Engineer: The target is an O-glycosyl hydrolase from Paenibacillus: MKRKQFVNFNTMSDASIQWNSINCAFTGTKNVKFRYALDKDTRYLDVYVNGEKVMSDAPFEATGSWGTWGETTVQLPFKSEVNTLKVVTTGTEGPNIDKITVSAQ

The starting minibinder is: RLRRRDFGRKVRFYQDDDSDDPTPVPIQIPVADLGKTFRRLVDDVLLEYRAERASDDTAIATLTVYVRDDNGRLQSVTFDFRTRIEDAD

Structure prediction before any mutation:
């Protein structure tokens, strides 16, 4: 399954992004790839699936500039049918997230 | 900061003027706009915006983007972020 979403986090504190309609055929762990840009320093996001925190301080390493896109992949538990995914800044600004891609293991 | 390009070139959620150029999502919200929902449809993307007071001078803004995926299903993404309340004129 594939999602085309664009998000810019780079100037906002206390910010979150929630993808409201991640549809999965089967319950299980999925690969979630974030495409993002980050000028310098590692930034961290807390990750929630279906309203529950499943990862604290997931790291997003710098890509080298706000014009350079990189990727990071995490494994997250989803249920069959509709899921929500939320990422939340953890006291500083976050990366500029271009999109996510959700795929089966 | 939300990217203006991500919502199309004609987004006017907080600047309802005659300009054809889209304006960025404001970093401040007028006190009179708190609690109001603004909706705009741009190139098959529905944008929905609202801010709720969080403190004397800040609000939590919520922007929801609705878009159809490649299978025609409605998808949405919600952005929450802190913004400042502009002093009312």
């Amino acid at each position: 399954m594939k999602r085309k979403q664009f998000v810019n986090f780079n100037t906002m504190s206390d910010a979150s992004i929630q993808w409201n309609s991640i549809n999965c055929a089967f319950t299980g762990t999925k690969n979630v790839k974030f495409r993002y840009a980050l000028d310098k320093d590692t930034r961290y996001l807390d990750v929630y699936v279906n309203g529950e925190k499943v990862m604290s301080d997931a790291p997003f390493e710098a890509t080298g500039s706000w014009g350079t896109w990189g990727e990071t992949t995490v494994q997250l538990p989803f249920k069959s049918e509709v899921n929500t995914l939320k990422v939340v800044t953890t006291g500083t600004e976050g990366p500029n997230i271009d999109k996510i891609t959700v795929s089966a293991q | 900061r939300l990217r203006r390009r991500d919502f199309g070139r004609k987004v006017r959620f907080y600047q309802d003027d005659d300009s054809d150029d889209p304006t960025p999502v404001p970093i401040q919200i007028p006190v009179a706009d708190l609690g109001k929902t603004f909706r705009r449809l741009v190139d098959d993307v529905l944008l929905e915006y609202r801010a709720e007071r969080a403190s004397d001078d800040t609000a939590i803004a919520t922007l929801t983007v609705y878009v159809r995926d490649d299978n025609g299903r409605l998808q949405s993404v919600t952005f929450d972020f802190r913004t400042r309340i502009e002093d009312a004129d």

All structures and binding effects here are computed predictions, not measurements.

Do arginine in place of binder Leu2 and valine in place of Asp6 help or hurt? Both sit in a loop, Leu2 free of the target and Asp6 against target Phe6.

Analyst: Neither, by prediction, so the start remains the running best. The binder docks differently, with Arg2 free and Val6 grazing target Ile100.

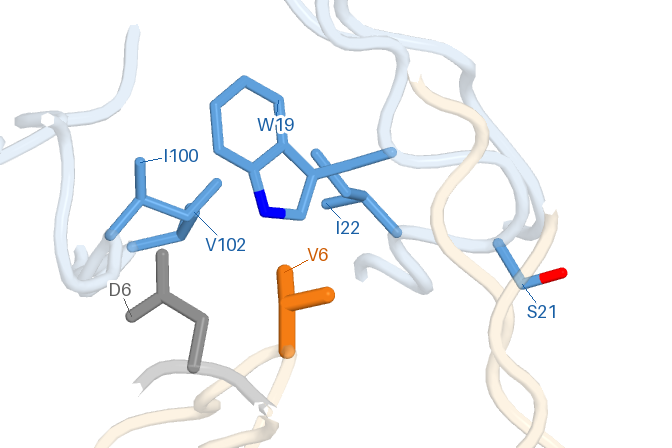
Valine (orange) in place of binder Asp6 (gray, overlaid on the new pose), with target residues including Trp19 and Ile100 in blue. Each close-up shows one of several predicted models, with close polar atoms joined by dashes; the description keeps to bonds found in a majority of the models.

Engineer: Binder loop residue Arg3 brushes target Ile97 and Asp98. Is leucine in its place a gain-of-affinity substitution?

Analyst: No, predicted affinity is about unchanged, and it is not kept. The pose shifts and Leu3 finds no lasting partner, suggesting those light contacts matter little.

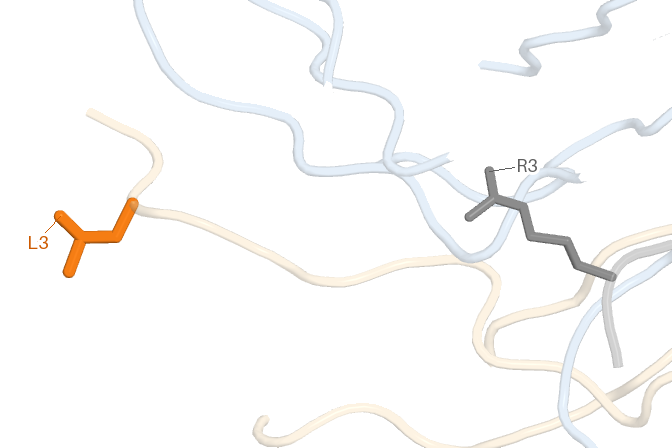
Leucine in place of binder Arg3, with the old binder overlaid on the new pose.

Engineer: On binder strand 6, Gln75 grazes target Ser21 and Arg82 forms a salt bridge with target Asp14. Do arginine in place of Gln75 and methionine in place of Arg82 leave binding unchanged?

Analyst: No, predicted binding drops sharply, and both are discarded. The mutant cannot be placed reliably, so contacts cannot tell us which substitution is responsible.

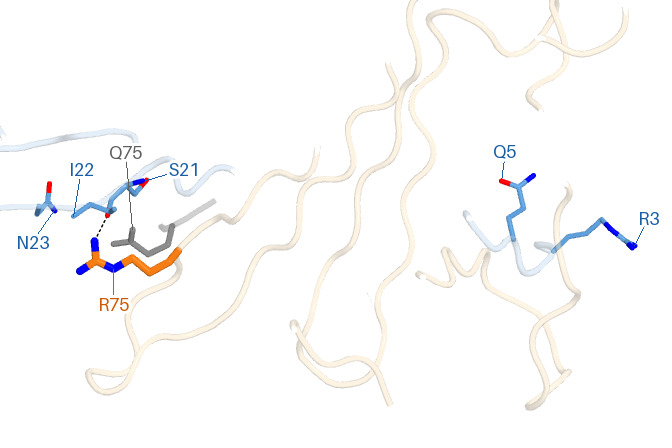
Arginine in place of binder Gln75, with target Arg3, Gln5 and Ser21.

Engineer: Does phenylalanine in place of Gln15 help or hurt? This glutamine on binder strand 1 has no stable target contact.

Analyst: It helps greatly in the predictions, giving a new running best. The pose shifts and Phe15 lightly touches target Phe6 and Val7. An aromatic ring may settle the binder beside this hydrophobic patch, though such slight contact hardly explains the size of the gain.

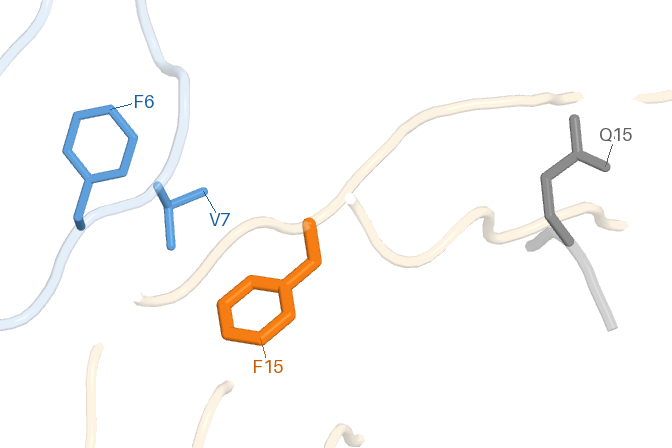
Phenylalanine in place of binder Gln15, overlaid, with target Phe6 and Val7.

Engineer: Binder Asp16 now rests on target Phe6, and binder Phe79 on target Val7 and Ile17. Do isoleucine in place of Asp16 and valine in place of Phe79 gain affinity?

Analyst: No, computed affinity holds level, and neither is kept. Ile16 skims target Gln5, Phe6 and Val7, while Val79 meets target Phe6 and Ile17, perhaps preserving enough hydrophobic contact. Binder Ser76 loses its backbone hydrogen bond to target Asn20.

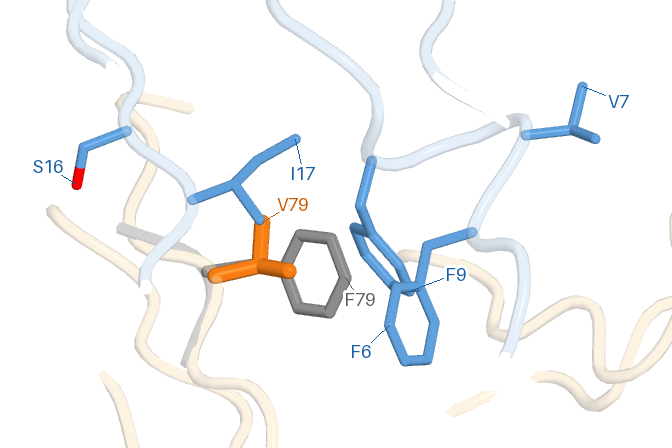
Valine in place of binder Phe79, with target Phe6, Val7, Phe9 and Ile17.

Engineer: Binder Val67, on strand 5, grazes target Arg3, and binder Arg82 holds target Asp14 by a backbone hydrogen bond and a salt bridge. Do glutamine in place of Val67 and tryptophan in place of Arg82 leave binding unchanged?

Analyst: Yes, essentially, as modelled, so the running best stands. Gln67 keeps the light touch, Trp82 lies against Asp14, and binder Ser76 gains a backbone hydrogen bond to target Ser21. These new contacts may offset the lost bonds.

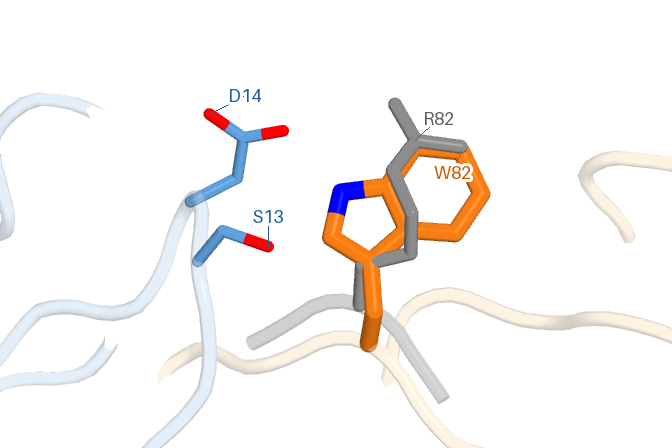
Tryptophan in place of binder Arg82, with target Ser13 and Asp14.

Engineer: Binder Asp80 pairs backbone to backbone with target Ser16. Does threonine in its place help or hurt?

Analyst: Neither, the predictions say, so aspartate stays. Thr80 makes the same hydrogen bond, presumably because the bond needs only main-chain atoms.

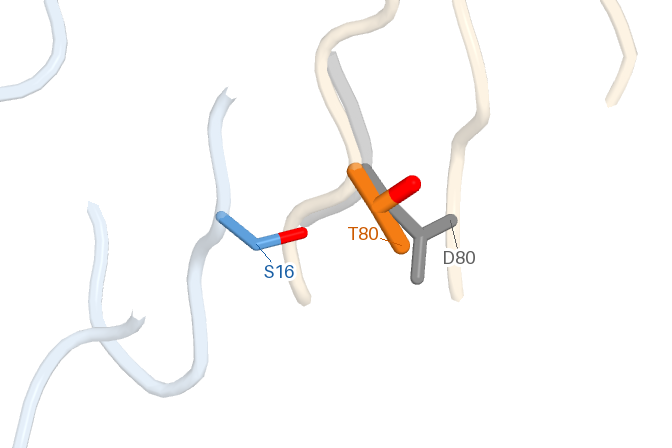
Threonine in place of binder Asp80, with target Ser16.

Engineer: Do glutamate in place of binder Val67 and tyrosine in place of Thr78 raise affinity? The valine brushes target Arg3, while the threonine pairs with the backbone of target Gln18 and hydrogen-bonds to target Asn20.

Analyst: No, they reduce predicted affinity and are dropped. Tyr78 keeps the pairing and leans on Gln18, but its bond to Asn20 goes, as does binder Ser76's backbone bond there. Those losses may outweigh the gains: Glu67 hydrogen-bonds to target Gln5, binder Phe15 rests on that glutamine, and binder Asp17 forms a salt bridge with target Arg3.

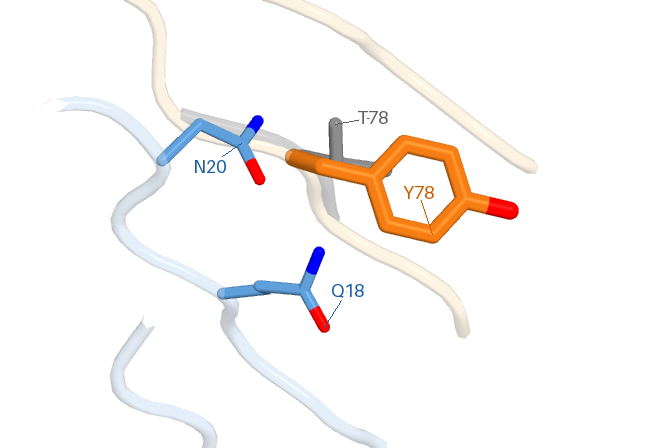
Tyrosine in place of binder Thr78, with target Gln18 and Asn20.

Engineer: Binder Arg68 has no lasting target partner, and binder Val77 sits against target Trp19. Do aspartate in place of Arg68 and histidine in place of Val77 leave binding unchanged?

Analyst: No, modelled binding goes down, and neither is kept. Asp68 stays free, and His77 still meets Trp19 while hydrogen-bonding to target Gln5. Binder Asp17 gains a salt bridge to target Arg3, but binder Ser76 loses its backbone bond to target Asn20. Nonpolar, strand-favoring valine may suit this spot better, though the charge reversal could also contribute.

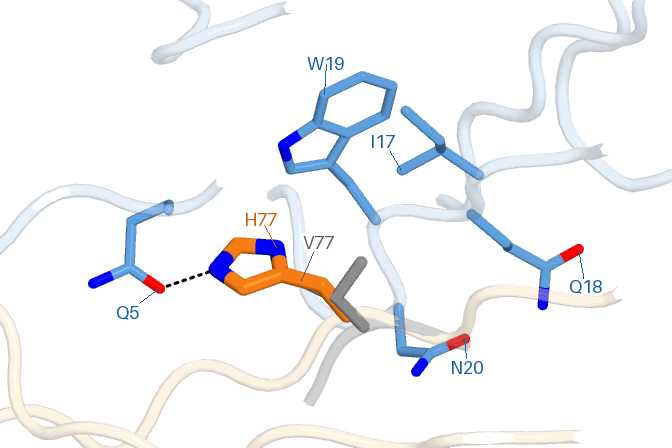
Histidine in place of binder Val77, with target Gln5, Trp19 and Asn20.

Engineer: Do tyrosine in place of binder Phe15 and leucine in place of Asp69 help or hurt? The ring skims target Phe6 and Val7, and the strand 5 aspartate has no regular contact.

Analyst: They hurt badly in the predictions and are discarded. The pose shifts, with neither new residue engaging the target. Binder Phe81 leaves target Ala15, while binder Gln75 bonds to the backbone of target Ser21. Either substitution could be responsible.

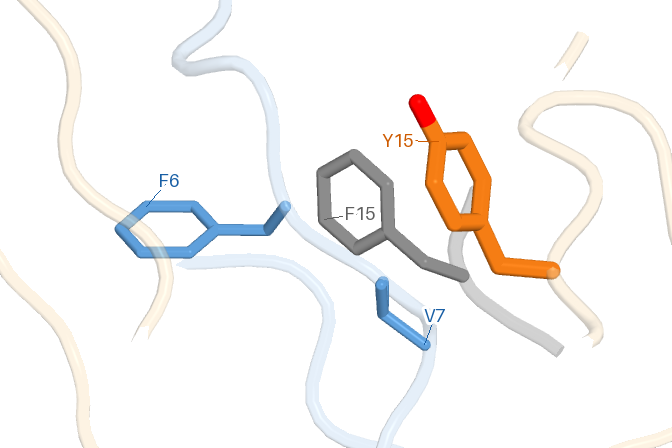
Tyrosine in place of binder Phe15, with target Phe6 and Val7.

Engineer: Is affinity gained with glutamine in place of binder Phe15, beside that same patch, and aspartate in place of binder Arg73, which grazes target Asn23?

Analyst: No, predicted affinity falls steeply, so the running best stands. The binder docks differently, Gln15 just reaches target Gln5, and Asp73 has no steady partner. Losing the ring probably explains much of this, since introducing it alone has the opposite effect.

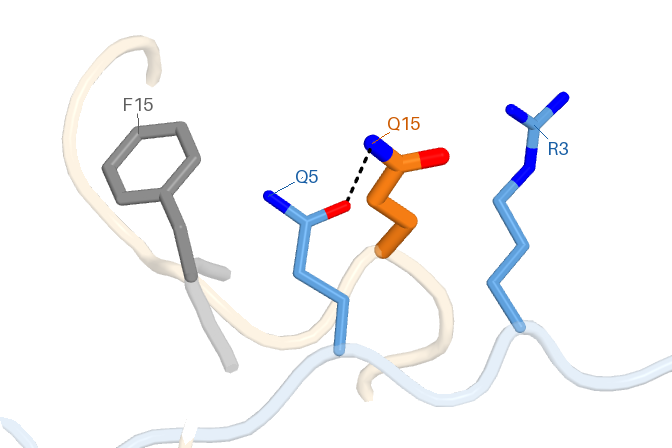
Glutamine in place of binder Phe15, overlaid, with target Arg3 and Gln5.

Engineer: Do tyrosine in place of binder Phe15 and glutamate in place of Asp80 leave binding unchanged? At stake are the light touch on target Phe6 and Val7 and the backbone bond to target Ser16.

Analyst: Yes, computed binding is about the same, and neither is adopted. Tyr15 brushes target Gln5 and Glu80 keeps the bond. Tyrosine can thus be tolerated, which suggests the earlier tyrosine mutant suffers from its Leu69 or from the combination.

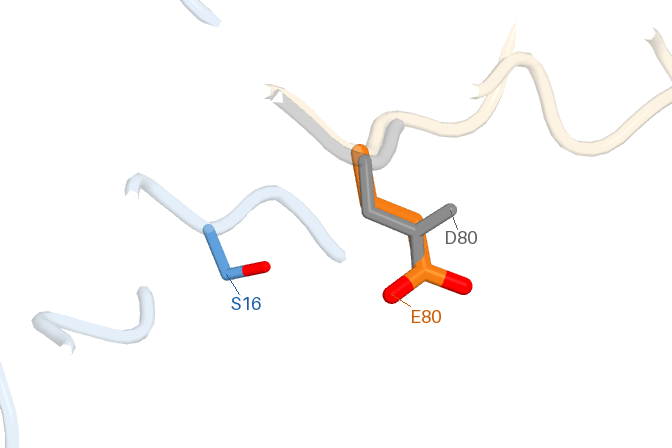
Glutamate in place of binder Asp80, with target Ser16.

Engineer: Does tyrosine in place of binder Thr78, the partner of target Gln18 and Asn20, help or hurt on its own?

Analyst: It hurts predicted binding greatly and is rejected. Tyr78 still pairs with Gln18 and lies against it, but makes no bond to Asn20, and binder Ser76 trades its backbone bond to Asn20 for one to target Ser21. Threonine's short hydroxyl side chain probably fits Asn20 in a way the bulky ring cannot.

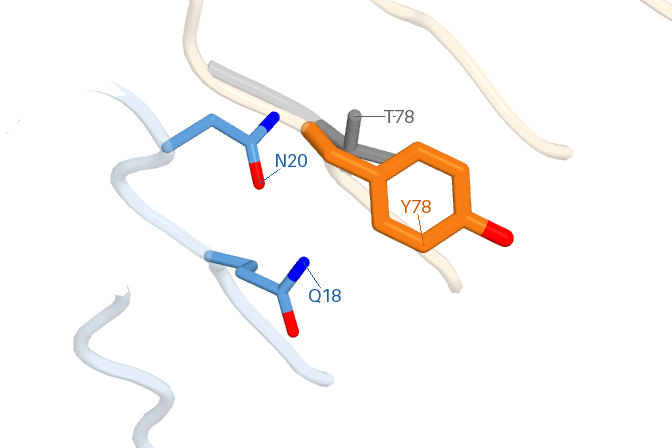
Tyrosine in place of binder Thr78, with target Gln18 and Asn20.

Engineer: Is leucine in place of binder Arg73, which just reaches target Asn23, a gain-of-affinity substitution?

Analyst: No, expected affinity is about unchanged, so arginine stays. Leu73 loses the contact, which seems dispensable.

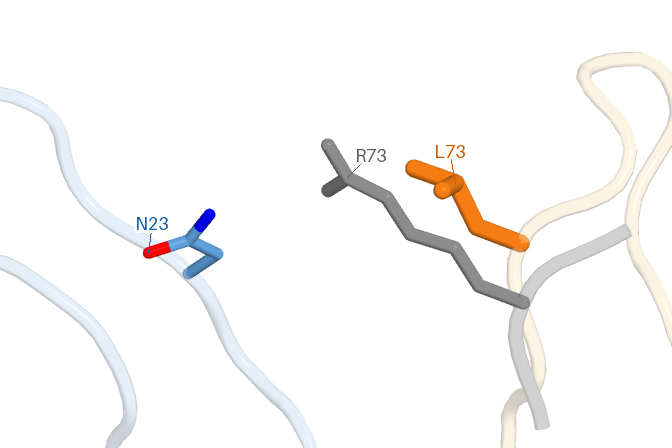
Leucine in place of binder Arg73, with target Asn23.

Engineer: Binder loop residue Asp18 brushes target Phe6, and binder Asp80 pairs with target Ser16. Does proline in place of each leave binding unchanged?

Analyst: No, predicted binding goes far down, and both are dropped. No reliable pose emerges. Proline lacks a backbone amide hydrogen and plausibly disrupts strand pairing at position 80, though the loop proline may also do harm.

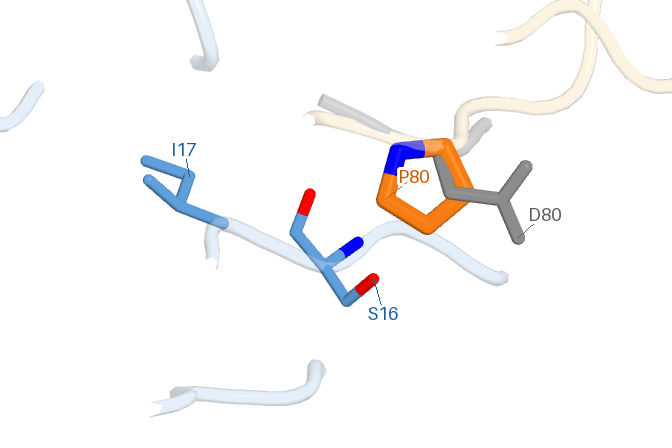
Proline in place of binder Asp80, laid onto the earlier pose, with target Ser16 and Ile17.

Engineer: Does histidine in place of binder Arg68, a strand 5 residue with no stable target contact, help or hurt?

Analyst: Neither, as modelled, and it is not kept. His68 is equally uninvolved, which probably explains it.

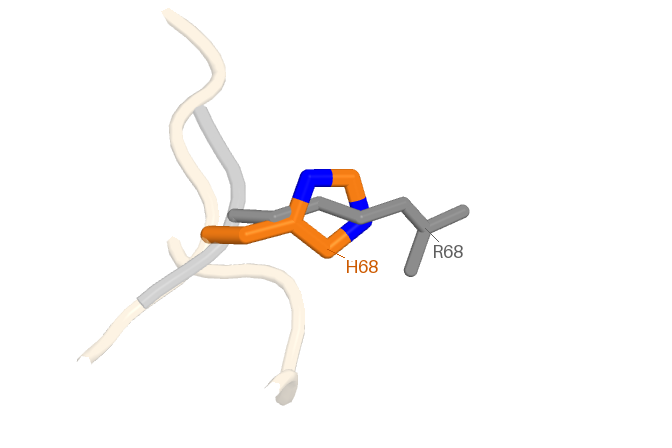
Histidine in place of binder Arg68.

Engineer: Binder Asp16 rests on target Phe6, and binder Val67 skims target Arg3. Does serine in place of each gain affinity?

Analyst: Yes, predicted affinity improves, and this becomes the running best. Binder Ser16 stays against Phe6 and adds a backbone-to-backbone hydrogen bond with it, while Ser67 hydrogen-bonds to target Gln5. Binder Ser19 settles on target Trp69, and binder Ser76 switches its backbone bond from target Asn20 to Ser21. Smaller side chains may let the target's N-terminal loop approach, but neither serine can be credited alone.

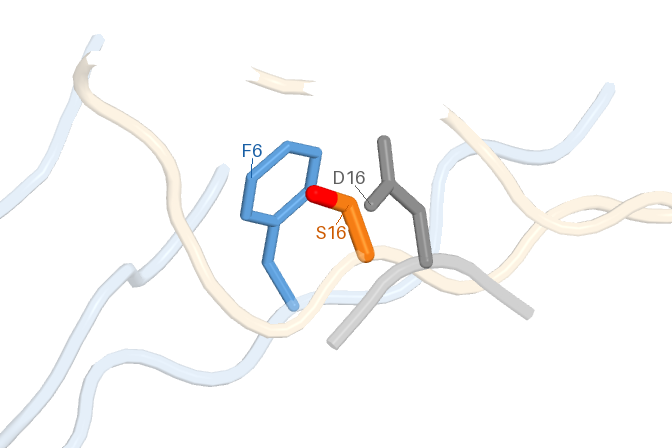
Serine in place of binder Asp16, with target Phe6.

Engineer: Do phenylalanine in place of binder Ser16 and threonine in place of binder Asp80 leave binding unchanged? Their backbones pair with target Phe6 and target Ser16, respectively.

Analyst: No, computed binding goes up, and both join the running best. Both pairings persist, with Phe16 against Phe6. Binder Asp17 gains a hydrogen bond to target Gln5, binder Ser19 a backbone pairing with target Lys4, and binder Asp70 a salt bridge with target Lys2. Thr80 alone is neutral in the earlier background, so aromatic packing by Phe16 is the likelier cause.

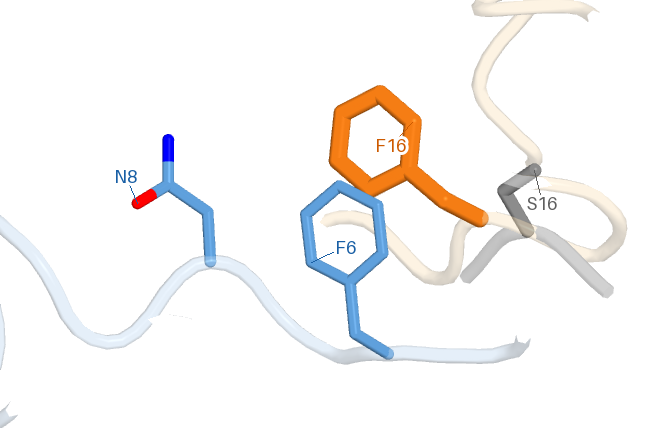
Phenylalanine in place of binder Ser16, with target Phe6 and Asn8.

Engineer: Binder loop residues Asp20 and Asp70 form salt bridges with target Lys4 and Lys2, respectively. Do proline in place of Asp20 and leucine in place of Asp70 help or hurt?

Analyst: They hurt, by prediction, and are dropped. Neither new residue holds the target. Binder Asp18 gains contact with target Arg3, but binder Asp17 loses its bond to target Gln5, and binder Ser19 its pairing with target Lys4 and packing against Phe6. Removing the negative charges probably loosens this basic stretch of the target.

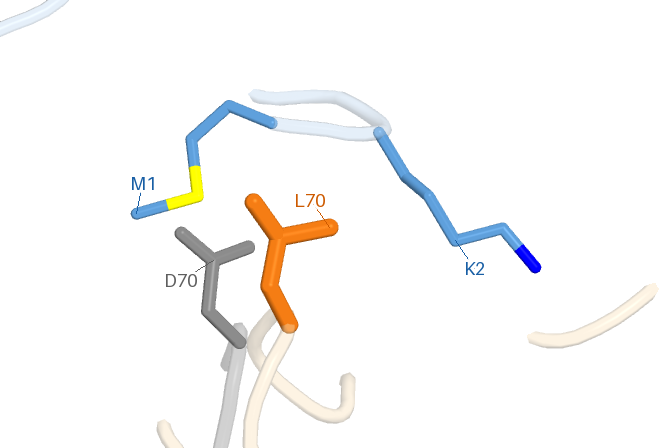
Leucine in place of binder Asp70, with target Met1 and Lys2.

Engineer: Which design ranks best overall?

Analyst: The one carrying Phe15, Phe16, Ser67 and Thr80. It is predicted to bind far better than the start, with a confidently modelled interface: RLRRRDFGRKVRFYFFDDSDDPTPVPIQIPVADLGKTFRRLVDDVLLEYRAERASDDTAIATLTVYSRDDNGRLQSVTFTFRTRIEDAD

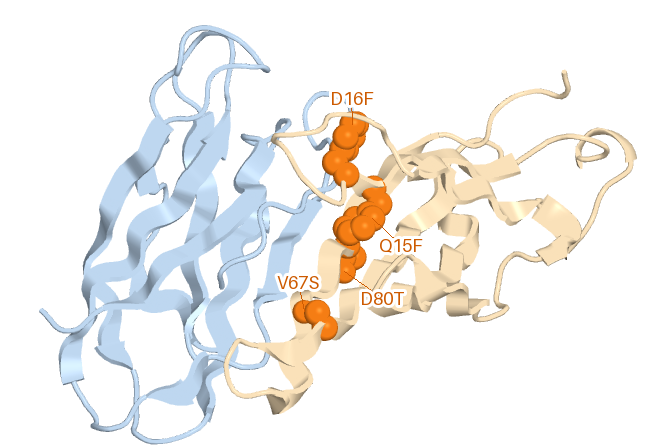
The final complex, with the target pale blue, the binder pale orange and side chains that differ from the start as orange spheres.

Engineer: What does this target want from a binder?

Analyst: The predictions favor a paired strand, with binder Ser76, Thr78, Thr80 and Arg82 bonding to the backbones of target Asn20, Gln18, Ser16 and Ser13. Position 78 prefers small, hydrogen-bonding threonine, while 80 accepts aspartate, glutamate or threonine, and the salt bridge at 82 appears replaceable. Nonpolar residues lie between them: binder Val77 on target Trp19, binder Phe79 on target Phe6, Val7, Phe9 and Ile17, and binder Phe81 on target Val7, Met12 and Ala15.

They also favor a grip on the target's N-terminal loop. That means aromatic rings at binder positions 15 and 16 beside target Gln5 and Phe6, binder Ser19 paired with target Lys4, and perhaps a small residue at 67. Acidic binder Asp20, Asp44 and Asp70 meet target Lys4, Arg3 and Lys2.

They disfavor tyrosine at binder position 78 and glutamine at 15 most clearly. From paired substitutions, and so less certainly, they also argue against proline in the pairing strand, histidine at 77, leucine at 69, arginine at 75 with methionine at 82, and removing the acids that face the target's lysines.